The starting design was a 114-residue nanobody, modelled against an N-acetyltransferase domain-containing protein from Burkholderiales.

Target sequence: MWPFRKKLDLNKIEIHLHFWGGESDPTYTVKLSVDKLEVLECLGFIQGSDFRLSNIVTVPAFRQKGFGTTVIGTLIGAARARQCTTFTLEDVSPRNTGAISIYQRFGAVALPPNASNGHSDYQIRL

Starting nanobody: QVQLVETGGGLVQPGGSLRLSCTASGFPQKGHRYTWYRQAPGKQRELVAVIFGRGGRRNYTDSVRGRFTISRDNTKNMVYLQMNSLKPEDTAVYYCNVGGNESWGQGTQVTVSS

The predicted pose of the binder on its target:
């Protein structure tokens, strides 16, 4: 069996947003694929009018290529479509300066840090 | 580096129950979200249940809601999936994950058959 070496087409981006777990305060999953390779996953939930992002994980080789920004933009659009009034990024480490830069570009403001771990939620008013 | 070990699977008759356990170790960061996934032969891995760290909010896919319960013991870094009223369509390898960890454990096989 010969190995196939396929050059990934970085322009073939697919985002699949799936809401599940009921209608009132659903959970959501987002997966971003590049040329059918899943490289980023998010999980979160809606609570009242607050669209919450619990975490983002990006495959290391695909970090710092704009995929996080793309997914955040998509999620903000989804939050507005559901008439949420806030978008909240949970539990952001102050060491994660790359993510903070992305969040601040979208207008997020740090909330007071959690005394137990020094992490802050970041919030965007929609 | 997170290490995940799933246990508690087995062969059970329709209508039976199983309790799965997941031990998560080797992480210094607080990854408080836990997820159970399952993968049947020839199918993509699918989400089954989630327990979030903030407030312990839990959610389930419609196919298992009312039958499965996710829970955790933070003092032992363990998460559980109580599966009741099992059906043949629940047959799968079950995996847990924590905080979007990129590595998977070996999973635990659940087989529901007469």
């Amino acid at each position: 069996m010969w190995p196939f070496r396929k050059k990934l087409d970085l322009n073939k981006i697919e985002i699949h947003l799936h809401f599940w777990g009921g209608e009132s305060d659903p959970t959501y999953t987002v997966k971003l694929s590049v040329d059918k390779l899943e490289v980023l996953e998010c999980l979160g939930f809606i609570q009242g009018s607050d669209f919450r992002l619990s975490n983002i994980v990006t495959v290391p080789a695909f970090r710092q290529k704009g995929f996080g920004t793309t997914v955040i933009g998509t999620l903000i659009g989804a939050a507005r479509a559901r008439q949420c009034t806030t978008f909240t990024l949970e539990d952001v480490s102050p060491r994660n300066t790359g993510a903070i830069s992305i969040y601040q570009r979208f207008g997020a403001v740090a909330l007071p840090p959690n005394a137990s771990n020094g992490h802050s939620d970041y919030q965007i008013r929609l | 580096q997170v290490q995940l070990v799933e246990t508690g699977g087995g062969l059970v008759q329709p209508g039976g129950s199983l309790r799965l356990s997941c031990t998560a170790s080797g992480f210094p960061q607080k990854g408080h979200r836990y997820t159970w996934y399952r993968q049947a032969p020839g199918k993509q891995r699918e989400l089954v249940a989630v327990i979030f760290g903030r407030g312990g909010r839990r959610n389930y896919t419609d196919s298992v809601r009312g039958r499965f319960t996710i829970s955790r013991d933070n003092t032992k870094n363990m998460v559980y999936l109580q599966m009741n009223s099992l059906k043949p369509e629940d047959t799968a390898v079950y995996y847990c994950n924590v905080g979007g960890n990129e590595s998977w454990g070996q999973g635990t096989q659940v087989t529901v058959s007469s």

Residues are numbered sequentially along each chain, without an antibody numbering scheme. Every structure here was modelled, and every verdict on binding was predicted from those models rather than measured.

The nanobody lay mainly against the target's strands. In CDR2, F52 rested on target T27, G44, F45 and S54, while R54, R57 and N59 made polar contacts around it. V50 and framework residues L47 and T61 covered target W20. R33 of CDR1 touched target L43 and N55, and E102 of CDR3 met target V57. This design was the first baseline, the best so far, on which replacements were made.

## Round 1: position 57

Replacing R with S at position 57 sent predicted binding sharply downward. In the baseline, R57 had lain against target D25 and F45 and hydrogen-bonded to the D25 backbone. Serine is probably too short to do the same, though the variant gave no reliable pose to inspect.

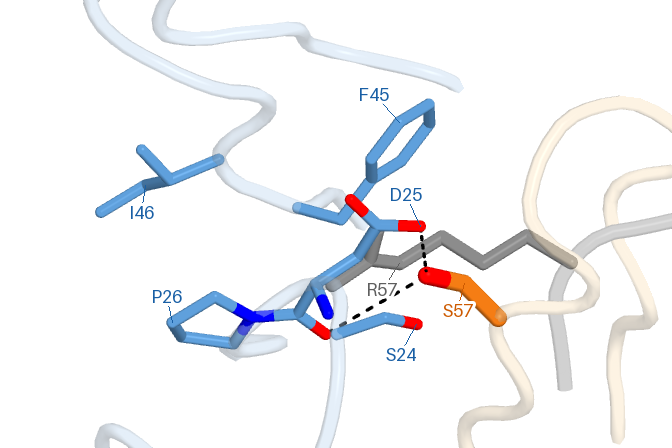
R to S at position 57 near target D25 and F45, with the old side chain gray, the new one orange and target residues blue. Dashes in these pictures mark polar contacts in a single prediction; a bond that most other predictions lack is treated as absent in the text.

## Round 2: positions 57 and 59

With R to L at position 57 and N to Y at position 59, the variant was predicted to be a far worse binder than the baseline. N59 had hydrogen-bonded to target T27 and the backbone of target G21. The model could not place the variant with confidence, and neither replacement could be blamed alone.

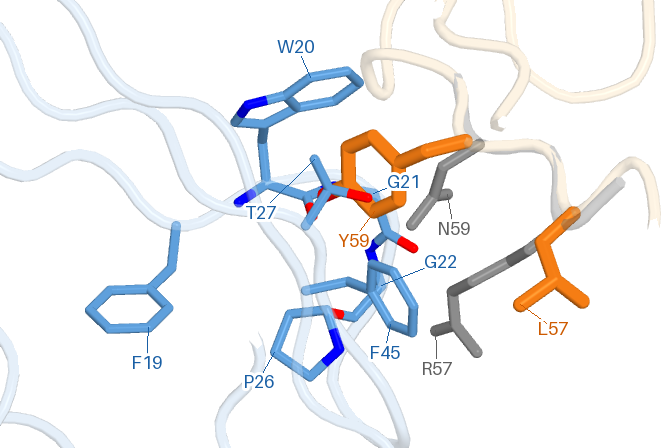
R to L at position 57 and N to Y at position 59, laid onto the earlier pose near target G21, T27 and F45.

## Round 3: positions 57 and 99

Under R to L at position 57 and G to P at position 99, predicted binding was severely impaired. G99 had only grazed target N55, and no dependable pose emerged. Losing R57, common to every variant so far, was the likelier cause.

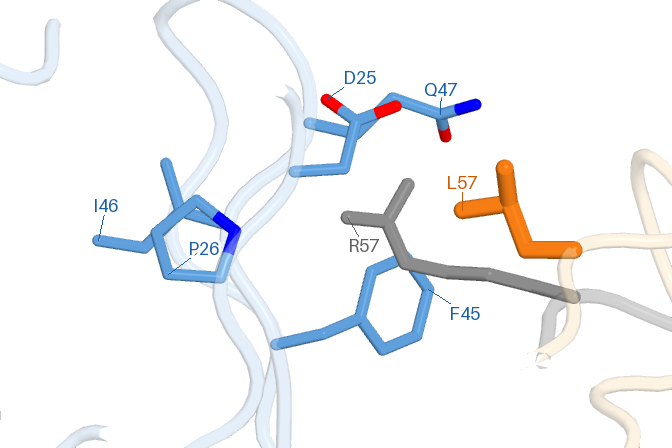
R to L at position 57 beside target D25, F45 and Q47.

## Round 4: position 52

For F to H at position 52, predicted binding moved downward. The smaller, more polar ring kept no steady contact with the target patch around G44 and F45, which suggested a need for a hydrophobic face there. The nanobody shifted, gaining hydrogen bonds through H32 and R33 but losing V50's contact with target W20 and R54's salt bridge to target D121.

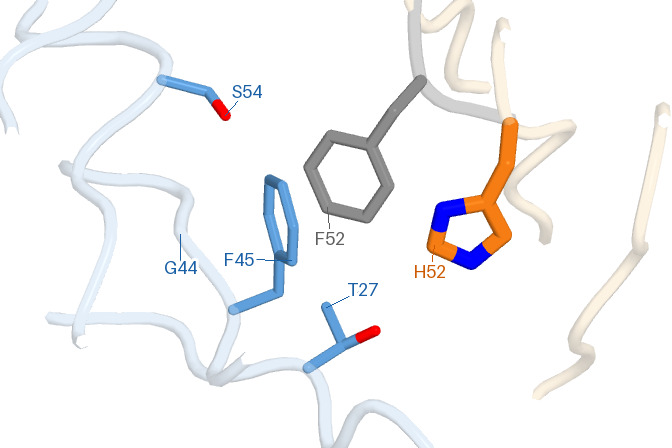
F to H at position 52 among target T27, G44, F45 and S54.

## Round 5: position 100

The variant with G to L at position 100 was predicted to bind better than the baseline. Glycine had only brushed target N55 and V57. Leucine settled against target L40, E41 and V57, and its backbone hydrogen-bonded to E41. Covering this strand surface with a nonpolar side chain plausibly supplied the gain, and the variant became the baseline.

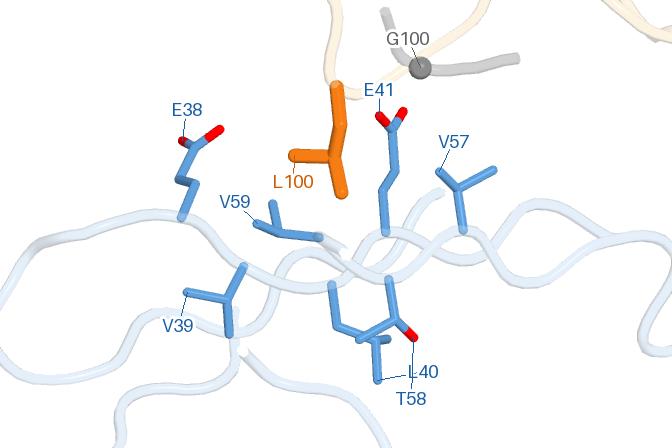
G to L at position 100 near target L40, E41 and V57, with the old binder laid onto the new pose.

## Round 6: positions 33 and 100

Predicted binding was badly impaired by R to K at position 33 with L to G at position 100. In the new baseline, R33 had formed a salt bridge with target E41 and a hydrogen bond with target N55. Lysine kept the charge and the packing but neither bond, while glycine surrendered all of leucine's contacts. Both links to E41 thus vanished together.

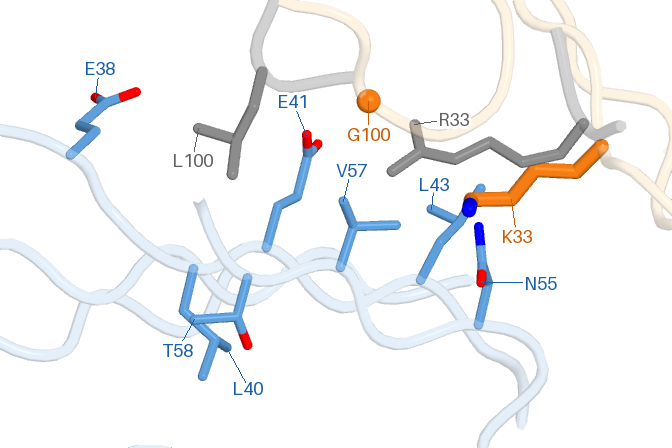
R to K at position 33 and L to G at position 100 around target E41, L43, N55 and V57.

## Round 7: position 59

With N to Y at position 59 alone, predicted binding fell steeply. N59 had nestled against target G21 and T27, hydrogen-bonding to T27 and the D25 backbone. No trustworthy pose was found, but a bulky ring probably could not fit where the small amide had.

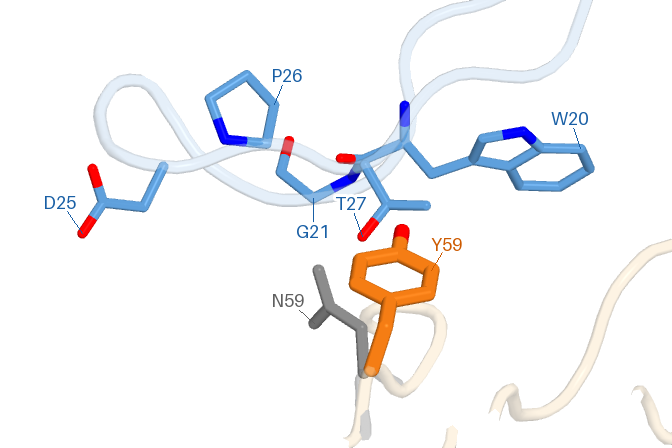
N to Y at position 59 beside target G21, D25 and T27.

## Round 8: positions 99 and 100

Combining G to P at position 99 with L to R at position 100 gave a worse predicted binder than the baseline. Proline touched the target only lightly. Arginine kept the backbone bond to target E41 and added a salt bridge to target E38, but no longer lay against target L40. The new charge pair may have been worth less than leucine's nonpolar fit, although proline's share was unknown.

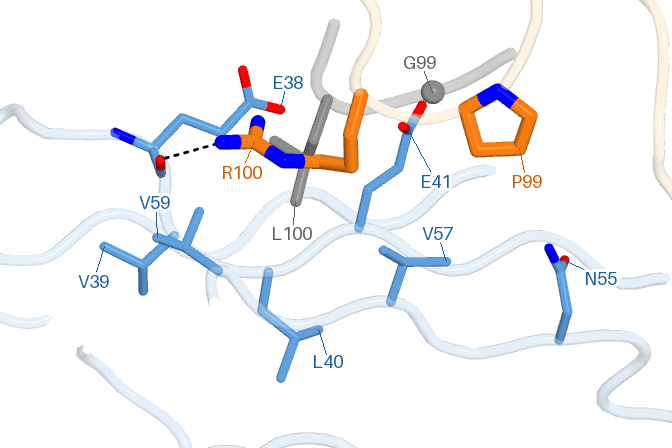
G to P at position 99 and L to R at position 100 near target E38, L40, E41 and V57.

## Round 9: position 50

Under V to G at position 50, predicted binding was impaired. Valine had pressed against target W20, which glycine scarcely reached. Uncovering that indole ring was the likely cost, and a new salt bridge from R54 to target D91 did not offset it.

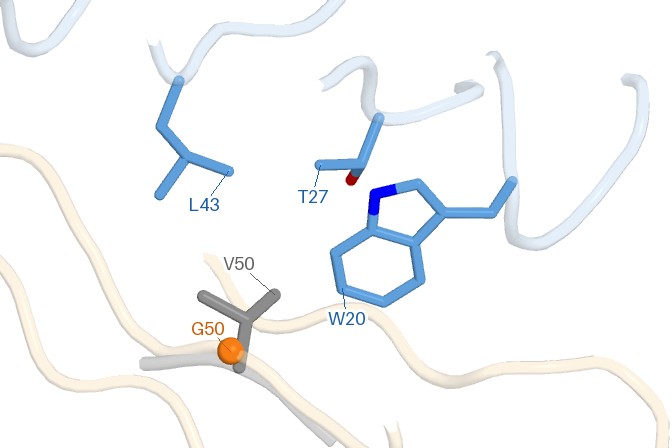
V to G at position 50 facing target W20, T27 and L43.

## Round 10: positions 54 and 57

For R to K at position 54 with R to L at position 57, the predicted direction was sharply downward. R54 had paired with target D121, close to the like charge of target R52, and R57 had rested on target F45. Without a credible pose the effects could not be separated, but every variant lacking R57 had now fared far worse.

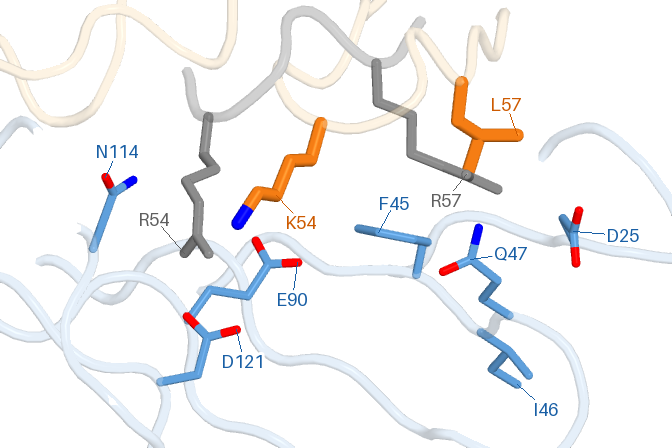
R to K at position 54 and R to L at position 57 near target D25, F45 and D121.

## Round 11: position 33

Replacing R with Y at position 33 gave a better predicted binder, which became the baseline. Tyrosine exchanged the salt bridge to target E41 for a hydrogen bond and still lay against target L43 and N55, though without the bond to N55. A ring tipped with a hydroxyl appeared well suited to a leucine beside an acid. Other changes may have helped: V50 reached target L43, L100 reached target T58, and R54 left target D121 and R52 to pair with target D91.

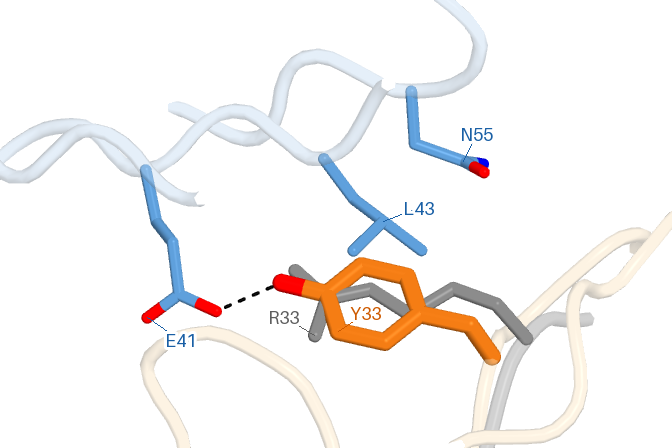
R to Y at position 33 against target E41, L43 and N55.

## Round 12: position 52

Predicted binding was greatly impaired under N in place of F at position 52. Phenylalanine had spanned target T27, L43, G44, F45 and S54, whereas asparagine offered only a hydrogen bond to S54. The pose shifted, and Y33 lost its bond to target E41. As with histidine, a polar group seemed a poor substitute for the hydrophobic ring.

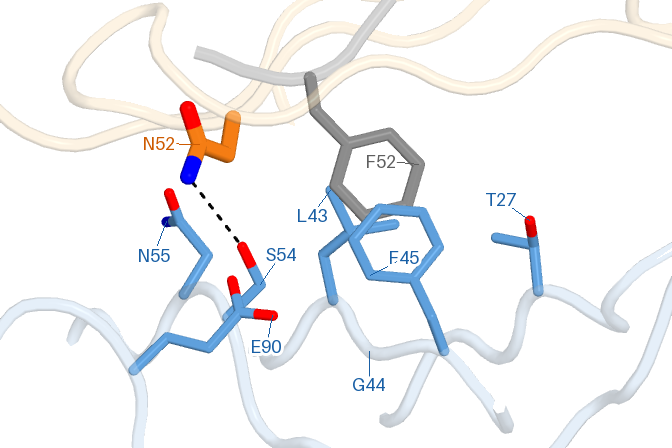
F to N at position 52 among target T27, L43, G44, F45 and S54.

## Round 13: positions 59 and 99

With N to R at position 59 and G to R at position 99, predicted binding dropped steeply. R59 kept the hydrogen bond to target T27 but left target G21 for W20, while R99 hardly met the target. F52 and L100 also each lost a contact. The result fitted a preference for a compact residue at 59, without isolating it.

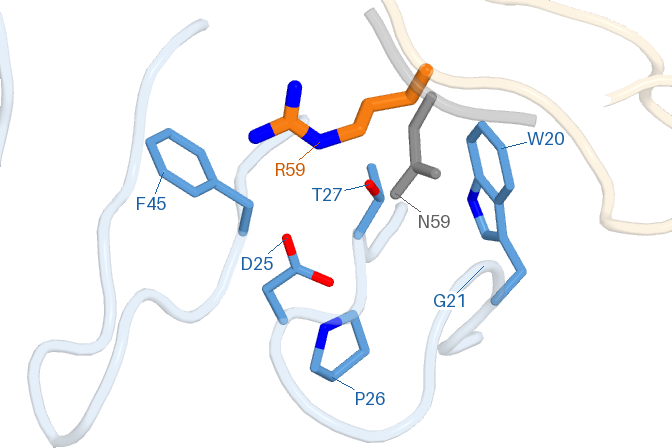
N to R at position 59 near target W20, G21 and T27.

## Round 14: positions 33 and 52

The variant with Y to N at position 33 and F to W at position 52 was predicted to bind worse than the baseline. Tryptophan covered the same target residues as phenylalanine. Asparagine hydrogen-bonded to target N55 but gave up E41 and L43, and the pose shifted, returning R54 to the vicinity of target R52. The shorter reach at 33 could explain the decline, as could the larger ring at 52.

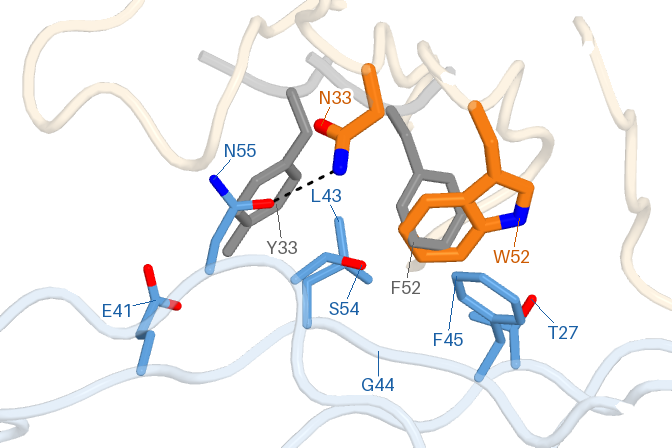
Y to N at position 33 and F to W at position 52 near target E41, L43, F45 and N55.

## Round 15: positions 33 and 50

Under Y to H at position 33 and V to D at position 50, predicted binding was severely impaired. Histidine touched target L43 but lost E41 and N55. Aspartate left L43 and set a charge against target W20, where shedding its water would be costly. N59 and R65 also lost their bonds to target G21. Either replacement may have been responsible.

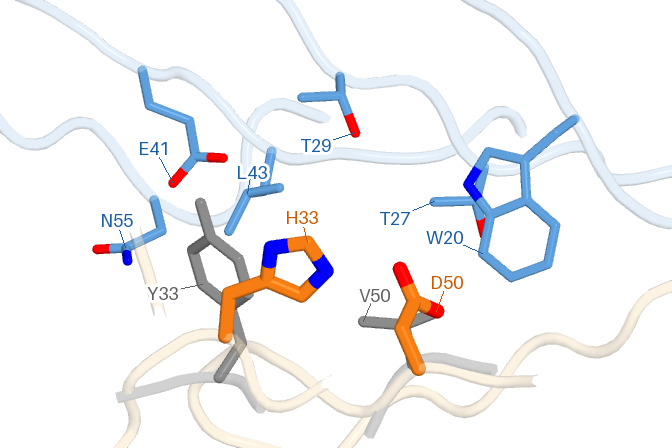
Y to H at position 33 and V to D at position 50 near target W20, E41 and L43.

## Round 16: positions 99 and 102

With G to P at position 99 and E to V at position 102, predicted binding moved upward, and both were kept. Proline rested on target V57, which glycine had only skimmed, and Y33 gained packing against target E41. Position 102 had no steady contact before or after, so contacts did not explain its role. Proline may have stiffened CDR3, but it had also appeared in two poorer variants and was never tested alone.

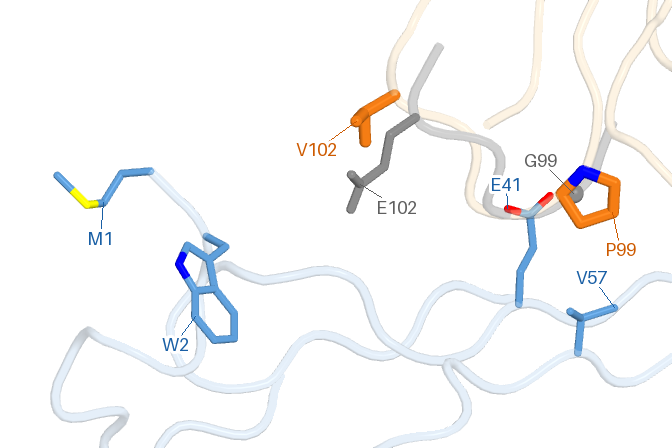
G to P at position 99 and E to V at position 102, with target M1, W2, E41 and V57.

## The resulting design

The best design carried Y33, P99, L100 and V102. It was predicted to bind far better than the start, with a confidently modelled interface.

Final nanobody: QVQLVETGGGLVQPGGSLRLSCTASGFPQKGHYYTWYRQAPGKQRELVAVIFGRGGRRNYTDSVRGRFTISRDNTKNMVYLQMNSLKPEDTAVYYCNVPLNVSWGQGTQVTVSS

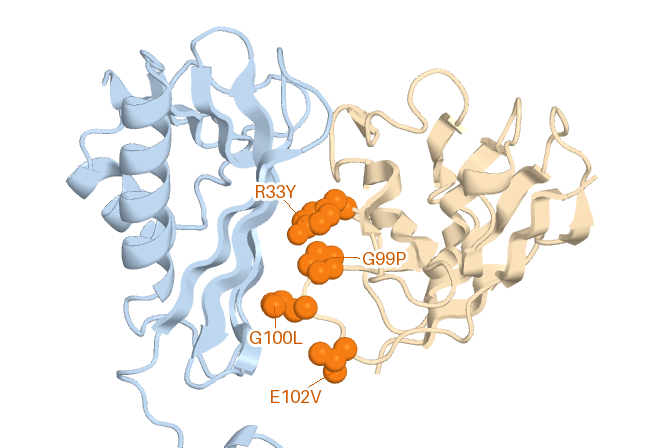
The final complex, with the target pale blue, the binder pale orange and side chains that differ from the start as orange spheres.

The predictions favored a hydrophobic core on the target's strands: phenylalanine at binder position 52 over target G44 and F45, valine at 50 against target W20 and L43, and leucine at 100 along target L40, E41 and V57. At 33 they favored tyrosine, able to cover target L43 while hydrogen-bonding to E41. At the edge they favored keeping the long arginine at 57 on target F45 and the compact asparagine at 59 between target G21 and T27. Proline at 99 and valine at 102 were supported only as a pair.

They disfavored small polar residues at 52, glycine at 50 or 100, bulk at 59 and the loss of R57. New salt bridges did not rescue variants that had given up close packing.